Designing a minibinder for sporulation protein YqfC

The starting design is a helical minibinder of 94 residues that lays its first two helices against strands and loops of its target, sporulation protein YqfC from a Clostridiales bacterium. All structures and binding effects described here are computed predictions, not experimental measurements.

Target sequence: MNKKNDLKKDISDAFEIPKEIVLDMPFISLRGNNEAVVENYKGIIEYSSEKIRINTTIGILKFTGSKLAIKCIDLNNIIIIGCISQMEFL

Starting binder sequence: SERRRMIKDAVRLGETILSLAEKLATKIKATGSKKALNKFKNKANLMIMIVGTVAGGDEEIQELRKELKENIEADDLDGSIDVIKKLIKAVEAQ

Here is the predicted structure of the unmutated complex.
């Protein structure tokens, strides 16, 4: 069973949030301060070694740091690597 | 060097973007999917940003980035893919 899909359903049920809203939201995973996986992004607004801004359904997600780069992309997901010092929604 | 690594990464990401754009263009032509078209534009815009970061001062790359922006605005899928291919080669030559 897909652990990420099960977690999204558990959160939705526990907080009475409609399933469709939760499945449309970005899901962000951090591994330390060196890697961020962003699922369900809408687009990239800014890309540099110091700042990456990502459009999402709940706002612009901004990563600030150094040596930031995109490790991998696919249709709906992006992996950011580098030294992440700050993550914020704008 | 750090610059050589950045260019190598940009070429690798560009090749991935090209592969995704080609698959999306096939789907758009077959189905007319607006969702696939939006994803195509997102991938092409990412290419514009990546090449701007590593080689934005190069005159050829500036011209190709402008052409890609224009092709995206015109929904020109084949033109956009052709420019992405040219951008990969131009970045690789840096």
């Amino acid at each position: 069973m897909n652990k990420k899909n099960d977690l999204k359903k558990d959160i939705s049920d526990a907080f009475e949030i409609p399933k469709e809203i939760v499945l449309d939201m970005p899901f962000i995973s951090l591994r330390g301060n060196n890697e961020a996986v962003v699922e369900n992004y809408k687009g990239i607004i800014e890309y540099s070694s110091e700042k990456i801004r990502i459009n999402t359904t709940i706002g612009i997600l901004k990563f600030t740091g150094s040596k930031l780069a995109i490790k991998c992309i696919d249709l709906n997901n992006i992996i950011i690597i580098g030294c992440i010092s700050q993550m914020e929604f704008l | 060097s750090e610059r050589r690594r950045m260019i190598k990464d940009a070429v690798r990401l560009g090749e991935t973007i090209l592969s995704l754009a080609e698959k999306l263009a096939t789907k758009i032509k077959a189905t007319g999917s607006k969702k696939a078209l939006n994803k195509f534009k997102n991938k092409a815009n990412l290419m514009i940003m990546i090449v701007g970061t590593v080689a934005g001062g190069d005159e050829e790359i500036q011209e190709l980035r402008k052409e890609l922006k224009e092709n995206i605005e015109a929904d020109d899928l084949d033109g956009s893919i052709d420019v992405i291919k040219k951008l990969i080669k131009a970045v690789e030559a840096q």

Along binder helix 1, R12 hydrogen-bonds to the backbone of target K71, while L13, T16, L20 and L24 cover target I70, I73, D74 and L75. On helix 2, K39 hydrogen-bonds to target N76, and K43 to target Y41 and the L75 backbone. Further along, binder L46, M49 and I50 cover the target strand from I44 to Y47. Each variant is made from the baseline, the best design so far, and judged against it.

Problem. True or false: R12I/N42K/K43E would outperform the baseline in binding the target.

Solution. False, it is predicted to underperform badly, and no reliable bound arrangement emerges. Isoleucine cannot make the side-chain hydrogen bond of binder R12, and glutamate cannot donate those of K43. The new lysine on helix 2 also brings positive charge near target K42. Any of these could contribute.

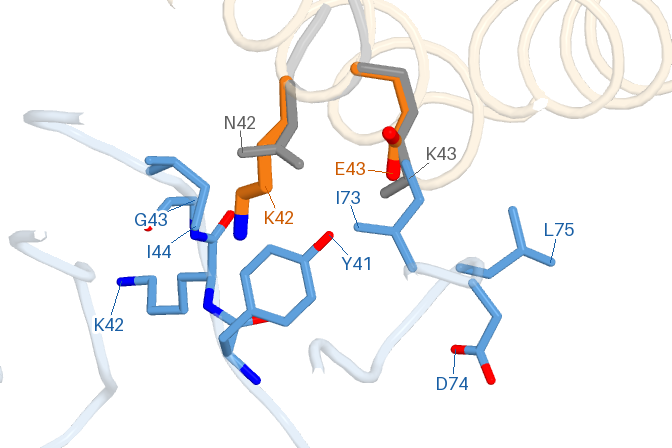
K43E and N42K overlaid on the earlier pose near target Y41, K42 and L75, with old side chains gray, new ones orange and target residues blue. Dashes in these pictures mark polar contacts in a single prediction; the text follows the consensus of the predictions, so the two can differ.

Problem. May I ask whether R12M/L20K is bad news for binding?

Solution. Yes, the prediction is very bad news. Binder L20 lies against target I73, D74 and L75, and the variant finds no convincing position. Placing a charge between hydrophobic side chains may cost more than nearby D74 can repay, although methionine also gives up the hydrogen bond of binder R12.

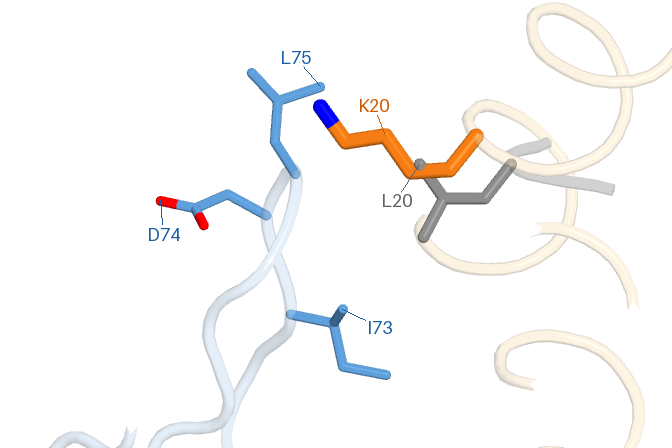
L20K beside target I73, D74 and L75.

Problem. Does K43L/E70D leave the binder's affinity unchanged?

Solution. No, predicted affinity actually rises sharply, and this variant becomes the baseline. Binder L43 surrenders the lysine's hydrogen bonds and only grazes target Y41, I73 and L75, while binder L46 gains contact with target Y47. Position 70, on helix 3, has no lasting target contact before or after. Perhaps the hydrogen bonds did not repay the cost of partly burying a lysine, but neither replacement is tested alone.

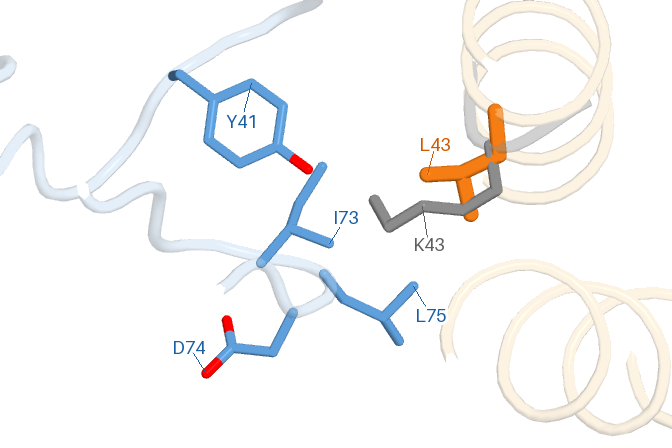
K43L beside target Y41, I73 and L75.

Problem. Would I50V/T53A be preferred over the baseline for engaging the target?

Solution. No, the two are expected to bind about equally, so the baseline stays. On helix 2, the shorter valine still reaches target Y47, and alanine loses only the threonine's light touch on target Y47 and S48. Binder L20 gains contact with target I73. This modest trimming appears to be tolerated.

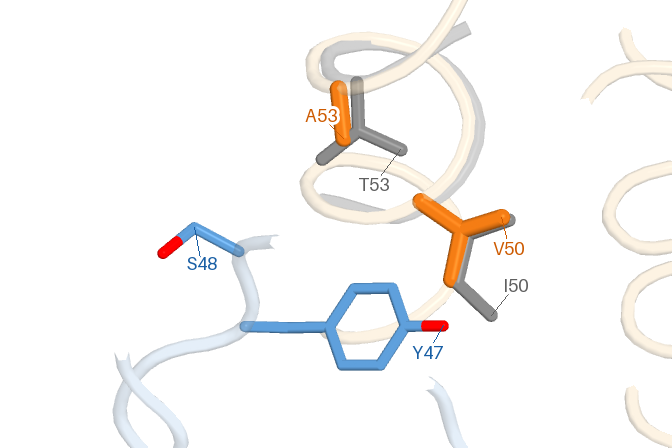
I50V and T53A beside target Y47 and S48.

Problem. Is L20H/L24I/K39R an upgrade?

Solution. No, it is a large predicted downgrade, with no dependable placement on the target. All three original residues border target L75. Histidine puts a polar ring there, isoleucine branches closer to the helix backbone, and arginine has a broader charged tip. Either shape or polarity could be the trouble.

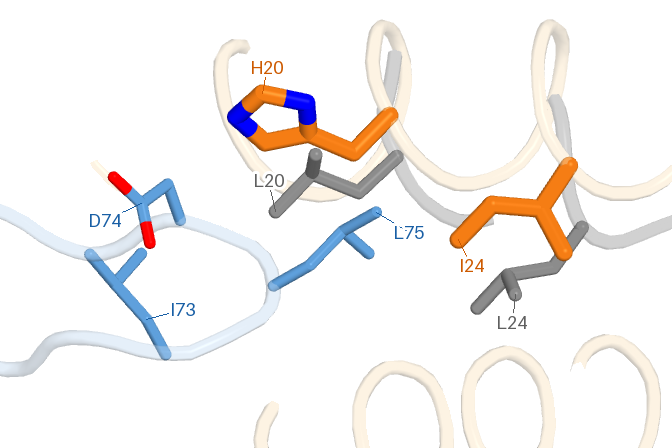
L20H and L24I beside target I73, D74 and L75.

Problem. True or false: A21T/K23M/I50V would outperform the baseline.

Solution. True, it is predicted to bind better, and all three replacements carry forward. On helix 1, M23 rests against target L75, where lysine made no lasting contact. Position 21 stays out of the interface, and V50 keeps the contact with target Y47. Binder L20 also picks up target I73, and K39 gains a hydrogen bond to the target K42 backbone. Extra hydrophobic cover for L75 is a plausible explanation, though K23M is not isolated.

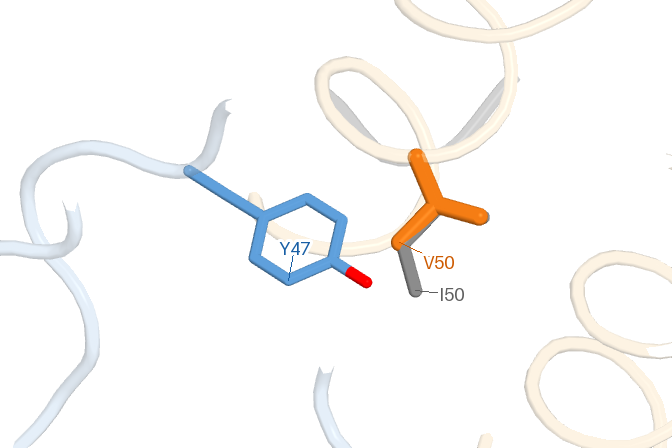
I50V beside target Y47.

Problem. Would you say that L24D/N42T/M49W is bad news for binding?

Solution. Yes, modelled binding is far worse, and the complex is left uncertain. In the baseline, binder L24 meets target L75, N42 meets target G43, and M49 stretches along target I44 to Y47. Aspartate is a poor partner for leucine, and a rigid tryptophan may not fit where flexible methionine does.

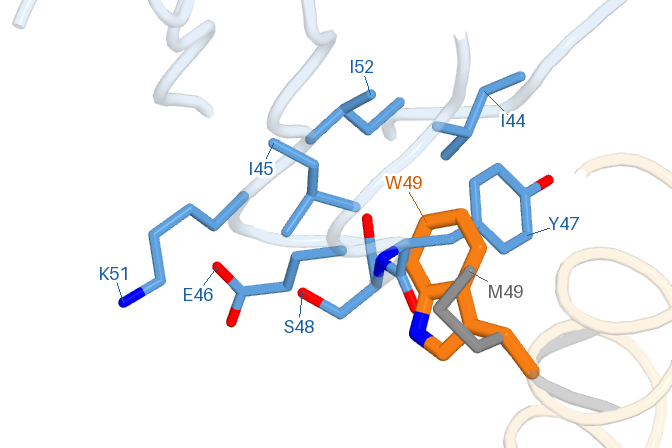
M49W overlaid on the earlier pose near target I44, I45, E46 and Y47.

Problem. Does K39F/L43F leave affinity intact?

Solution. No, predicted affinity drops steeply. Binder F39 still contacts target L75 but cannot make the lysine's hydrogen bonds to the backbone of target Y41, K42 and L75. F43 presses more closely on target I73 and L75 than leucine did, while binder L20 loses L75. The added aromatic contact apparently fails to make up for these losses.

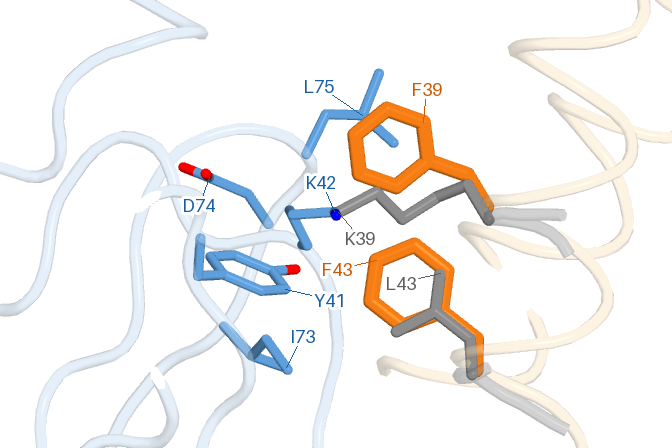
K39F and L43F among target Y41, K42, I73 and L75.

Problem. Would L24T/K39L be preferred over the baseline?

Solution. No, the baseline is predicted to bind far better. Both positions leave target L75 for target F15, which T24 brushes and L39 lies against. The lysine's hydrogen bonds to the target backbone disappear, suggesting that a new hydrophobic contact is a poor trade for the original hold around L75.

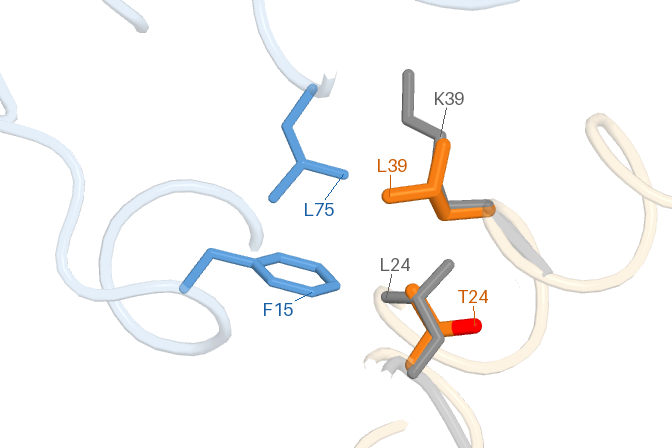
K39L and L24T near target F15 and L75, with the old binder overlaid on the new pose.

Problem. Is T16N/L24Y/K39I an upgrade?

Solution. No, it is computed to be a large downgrade. Binder N16 gains a hydrogen bond to the target I73 backbone, and helix 1 adds contacts with target K67, A69 and Y47. However, I39 lacks the lysine's hydrogen bonds, Y24 only skims target L75, and L20 loses it. Helix 2 also gives up contacts with target G43 and I70. The losses seem to outweigh the gains.

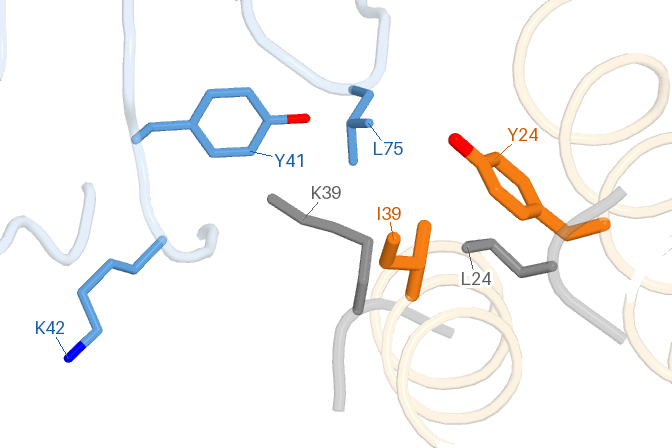
K39I and L24Y beside target Y41, K42 and L75.

Problem. True or false: L20A/L43A/V50T would outperform the baseline.

Solution. False, it is expected to fall far short. Binder A20 keeps target I73 but no longer reaches D74 or L75, and neither A43 nor T50 holds a steady contact. The binder shifts, with helix 1 gaining contacts at target Y47 and I70 while K39 loses its bond to the target K42 backbone. The smaller or more polar side chains probably leave hydrophobic surface poorly covered.

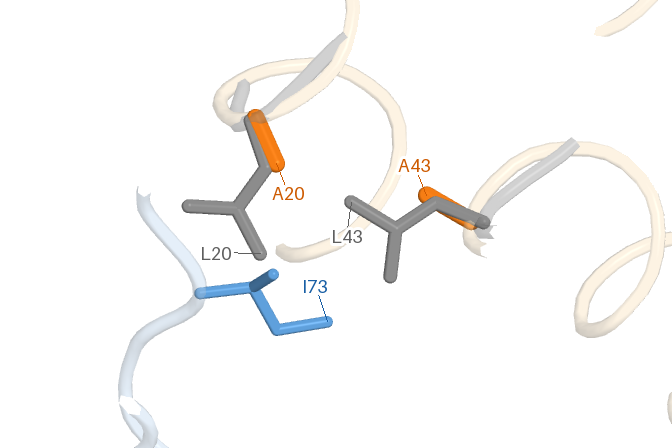
L20A and L43A near target I73, with the old binder overlaid on the new pose.

Problem. May I ask whether D9I/T16S/V51A is bad news for binding?

Solution. No, the prediction is good news, and this becomes the baseline. On helix 1, I9 settles against target A69, where aspartate had no stable contact. S16 grazes target I73 as threonine did, and position 51 remains outside the interface. Binder E2 gains target K67 and L13 gains target Y47 and I73, though L46 loses target I70. A longer hydrophobic face may explain the gain, but the credit belongs to the set.

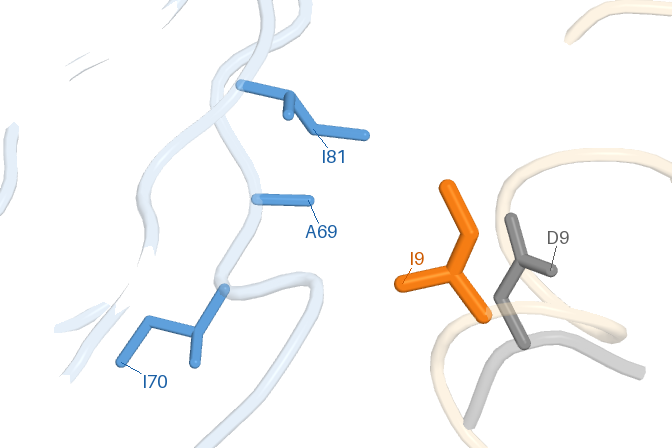
D9I beside target A69, I70 and I81.

Problem. Does R12D/V50Y/T53I leave affinity intact?

Solution. No, computed affinity falls a long way. Binder D12 loses the arginine's light contact with target K71. Y50 and I53 both keep target Y47, and I53 adds S48, but binder M49 loses target I44 and Y47, and I9 loses target A69. Extra bulk around Y47 may crowd out the methionine.

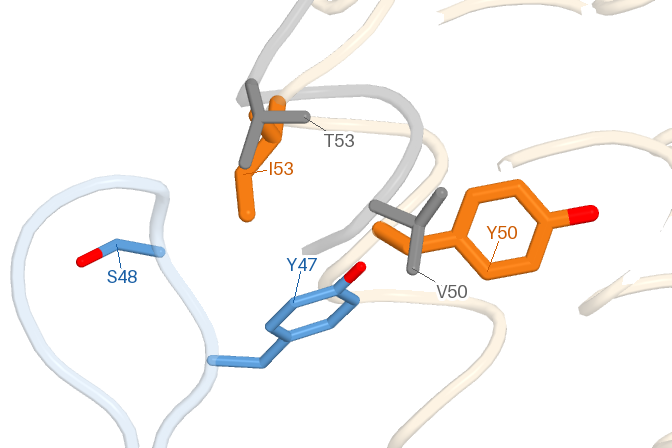
T53I and V50Y beside target Y47 and S48.

Problem. Would L13Y/L20F be preferred for engaging the target?

Solution. No, the baseline has much better predicted binding, and the variant cannot be placed with confidence. Binder L13 fits among target Y47, I70 and I73, while L20 covers target I73 to L75. Aromatic rings are larger and flatter than leucine, so one or both may be the wrong shape.

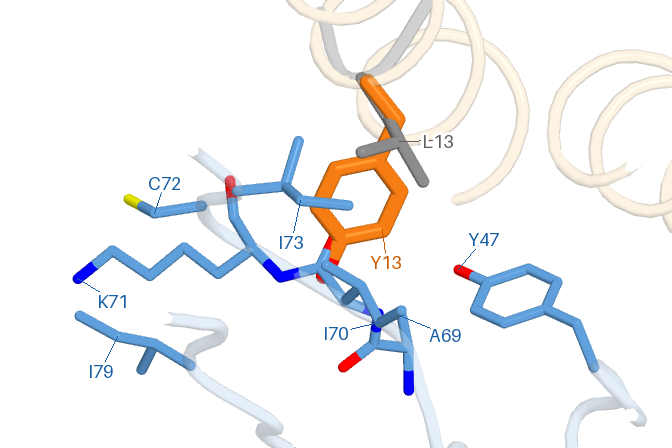
L13Y overlaid on the earlier pose near target Y47, I70 and I73.

Problem. Is R12Y/N42E/T53F an upgrade?

Solution. No, it is a severe predicted downgrade, without a trustworthy bound structure. In the baseline, R12 brushes target K71, N42 brushes target K42 and G43, and T53 rests on target Y47. Glutamate might seem a good partner for K42, but any attraction fails to rescue this combination. The contacts do not reveal which replacement is responsible.

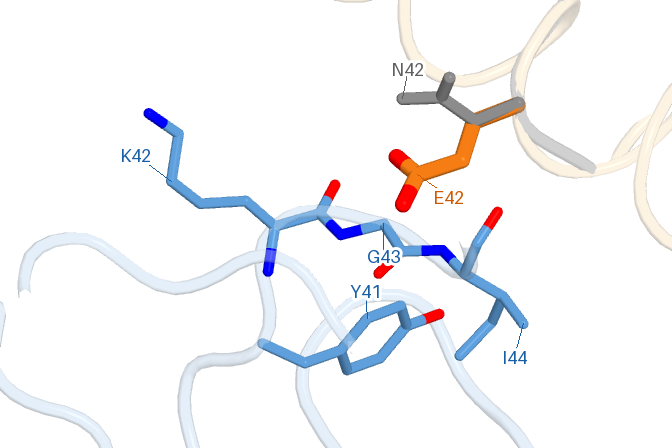
N42E overlaid on the earlier pose near target Y41, K42, G43 and I44.

Problem. True or false: E2Q/M23L/L24I would outperform the baseline.

Solution. False, its modelled binding is far weaker. Binder Q2 and L23 retain only faint contact with target K67 and L75, respectively, while I24 still meets L75. Binder I9 loses target A69, although L46 regains target I70. These conservative replacements remove a charge opposite a lysine and shorten the reach toward L75, and either could matter.

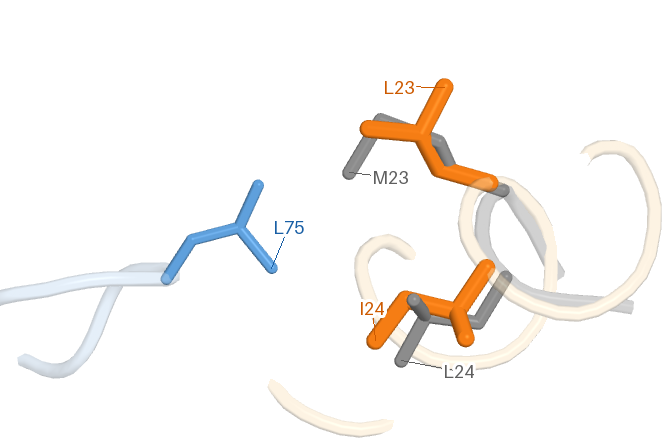
L24I and M23L beside target L75.

Problem. Would you say that L20Y/M49F is bad news for binding?

Solution. Yes, predicted binding suffers greatly. Binder Y20 keeps target D74 and L75 but loses I73, and F49 keeps target I45 to Y47 but loses I44. Binder L13 also parts from target Y47. The rings appear less able than leucine and methionine to fit against the target's isoleucines.

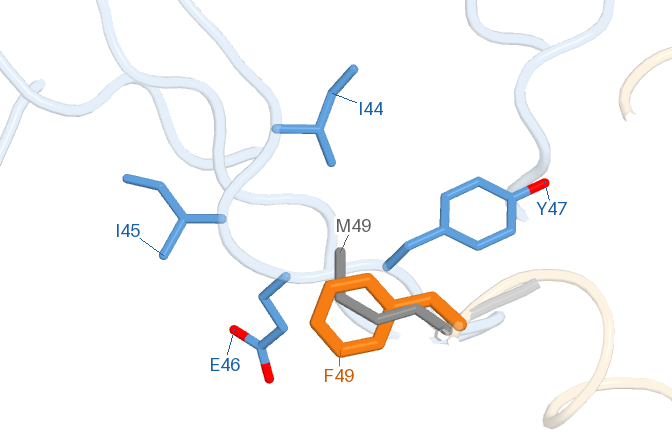
M49F beside target I44, I45, E46 and Y47.

Problem. Does R5E/K39V leave affinity intact?

Solution. No, expected affinity drops sharply, and no clear binding mode remains. In the baseline, binder R5 and K39 hydrogen-bond to the backbone of target K67 and L75, respectively. Neither glutamate nor valine can donate such a bond from its side chain, so both helices may lose an anchor.

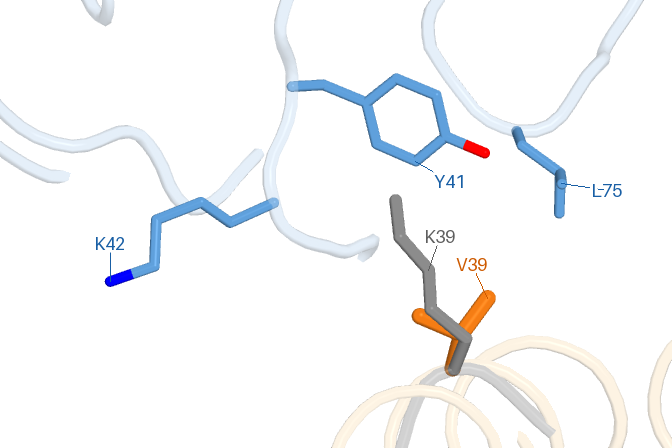
K39V overlaid on the earlier pose near target Y41, K42 and L75.

Problem. Would R12K/S16N/K39D be preferred over the baseline?

Solution. No, the baseline is predicted to bind far better, and the variant's position is unresolved. Binder R12 and S16 only skim target K71 and I73, whereas K39 bonds to the target L75 backbone. Aspartate is shorter and offers negative charge to a carbonyl oxygen, making it a likely but unproven cause.

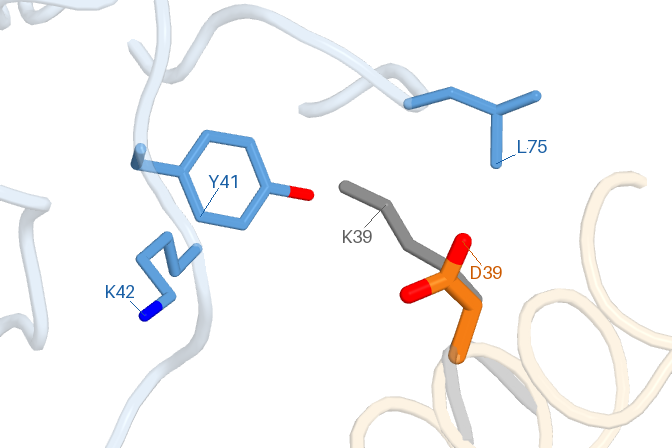
K39D overlaid on the earlier pose near target Y41, K42 and L75.

The best design overall carries D9I/T16S/A21T/K23M/K43L/I50V/V51A/E70D. Its interface is modelled with confidence, and it is predicted to bind far better than the starting design.

Final binder sequence: SERRRMIKIAVRLGESILSLTEMLATKIKATGSKKALNKFKNLANLMIMVAGTVAGGDEEIQELRKELKDNIEADDLDGSIDVIKKLIKAVEAQ

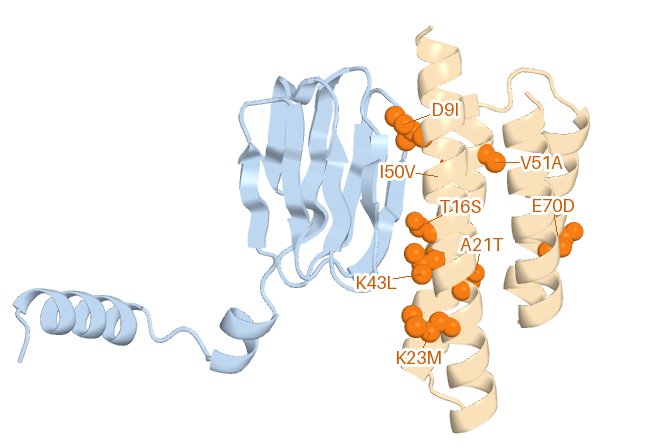
The final complex, with the target pale blue, the binder pale orange and side chains that differ from the start as orange spheres.

What, then, does this target want? The predictions favor a long, nonaromatic hydrophobic face on binder helix 1: I9 against target A69, L13 among target Y47, I70 and I73, and L20, M23 and L24 around target L75. At the start of that helix, binder E2 and R5 provide polar partners for target K67 and its backbone.

On helix 2, they favor lysine at 39 to donate a hydrogen bond to the target backbone, leucine at 43, and L46 and a flexible M49 along target I44 to Y47. Compact side chains such as V50 and T53 complete the cover of target Y47.

They disfavor charged or polar residues at binder positions 20 and 24, shrinking L20, replacing K39, and aromatic rings at 13, 20, 24, 43, 49, 50 or 53. Because every variant combines replacements, these preferences are inferred from groups. Together they point to well-fitted aliphatic side chains across the middle of the interface, with hydrogen-bond donors kept at its edges.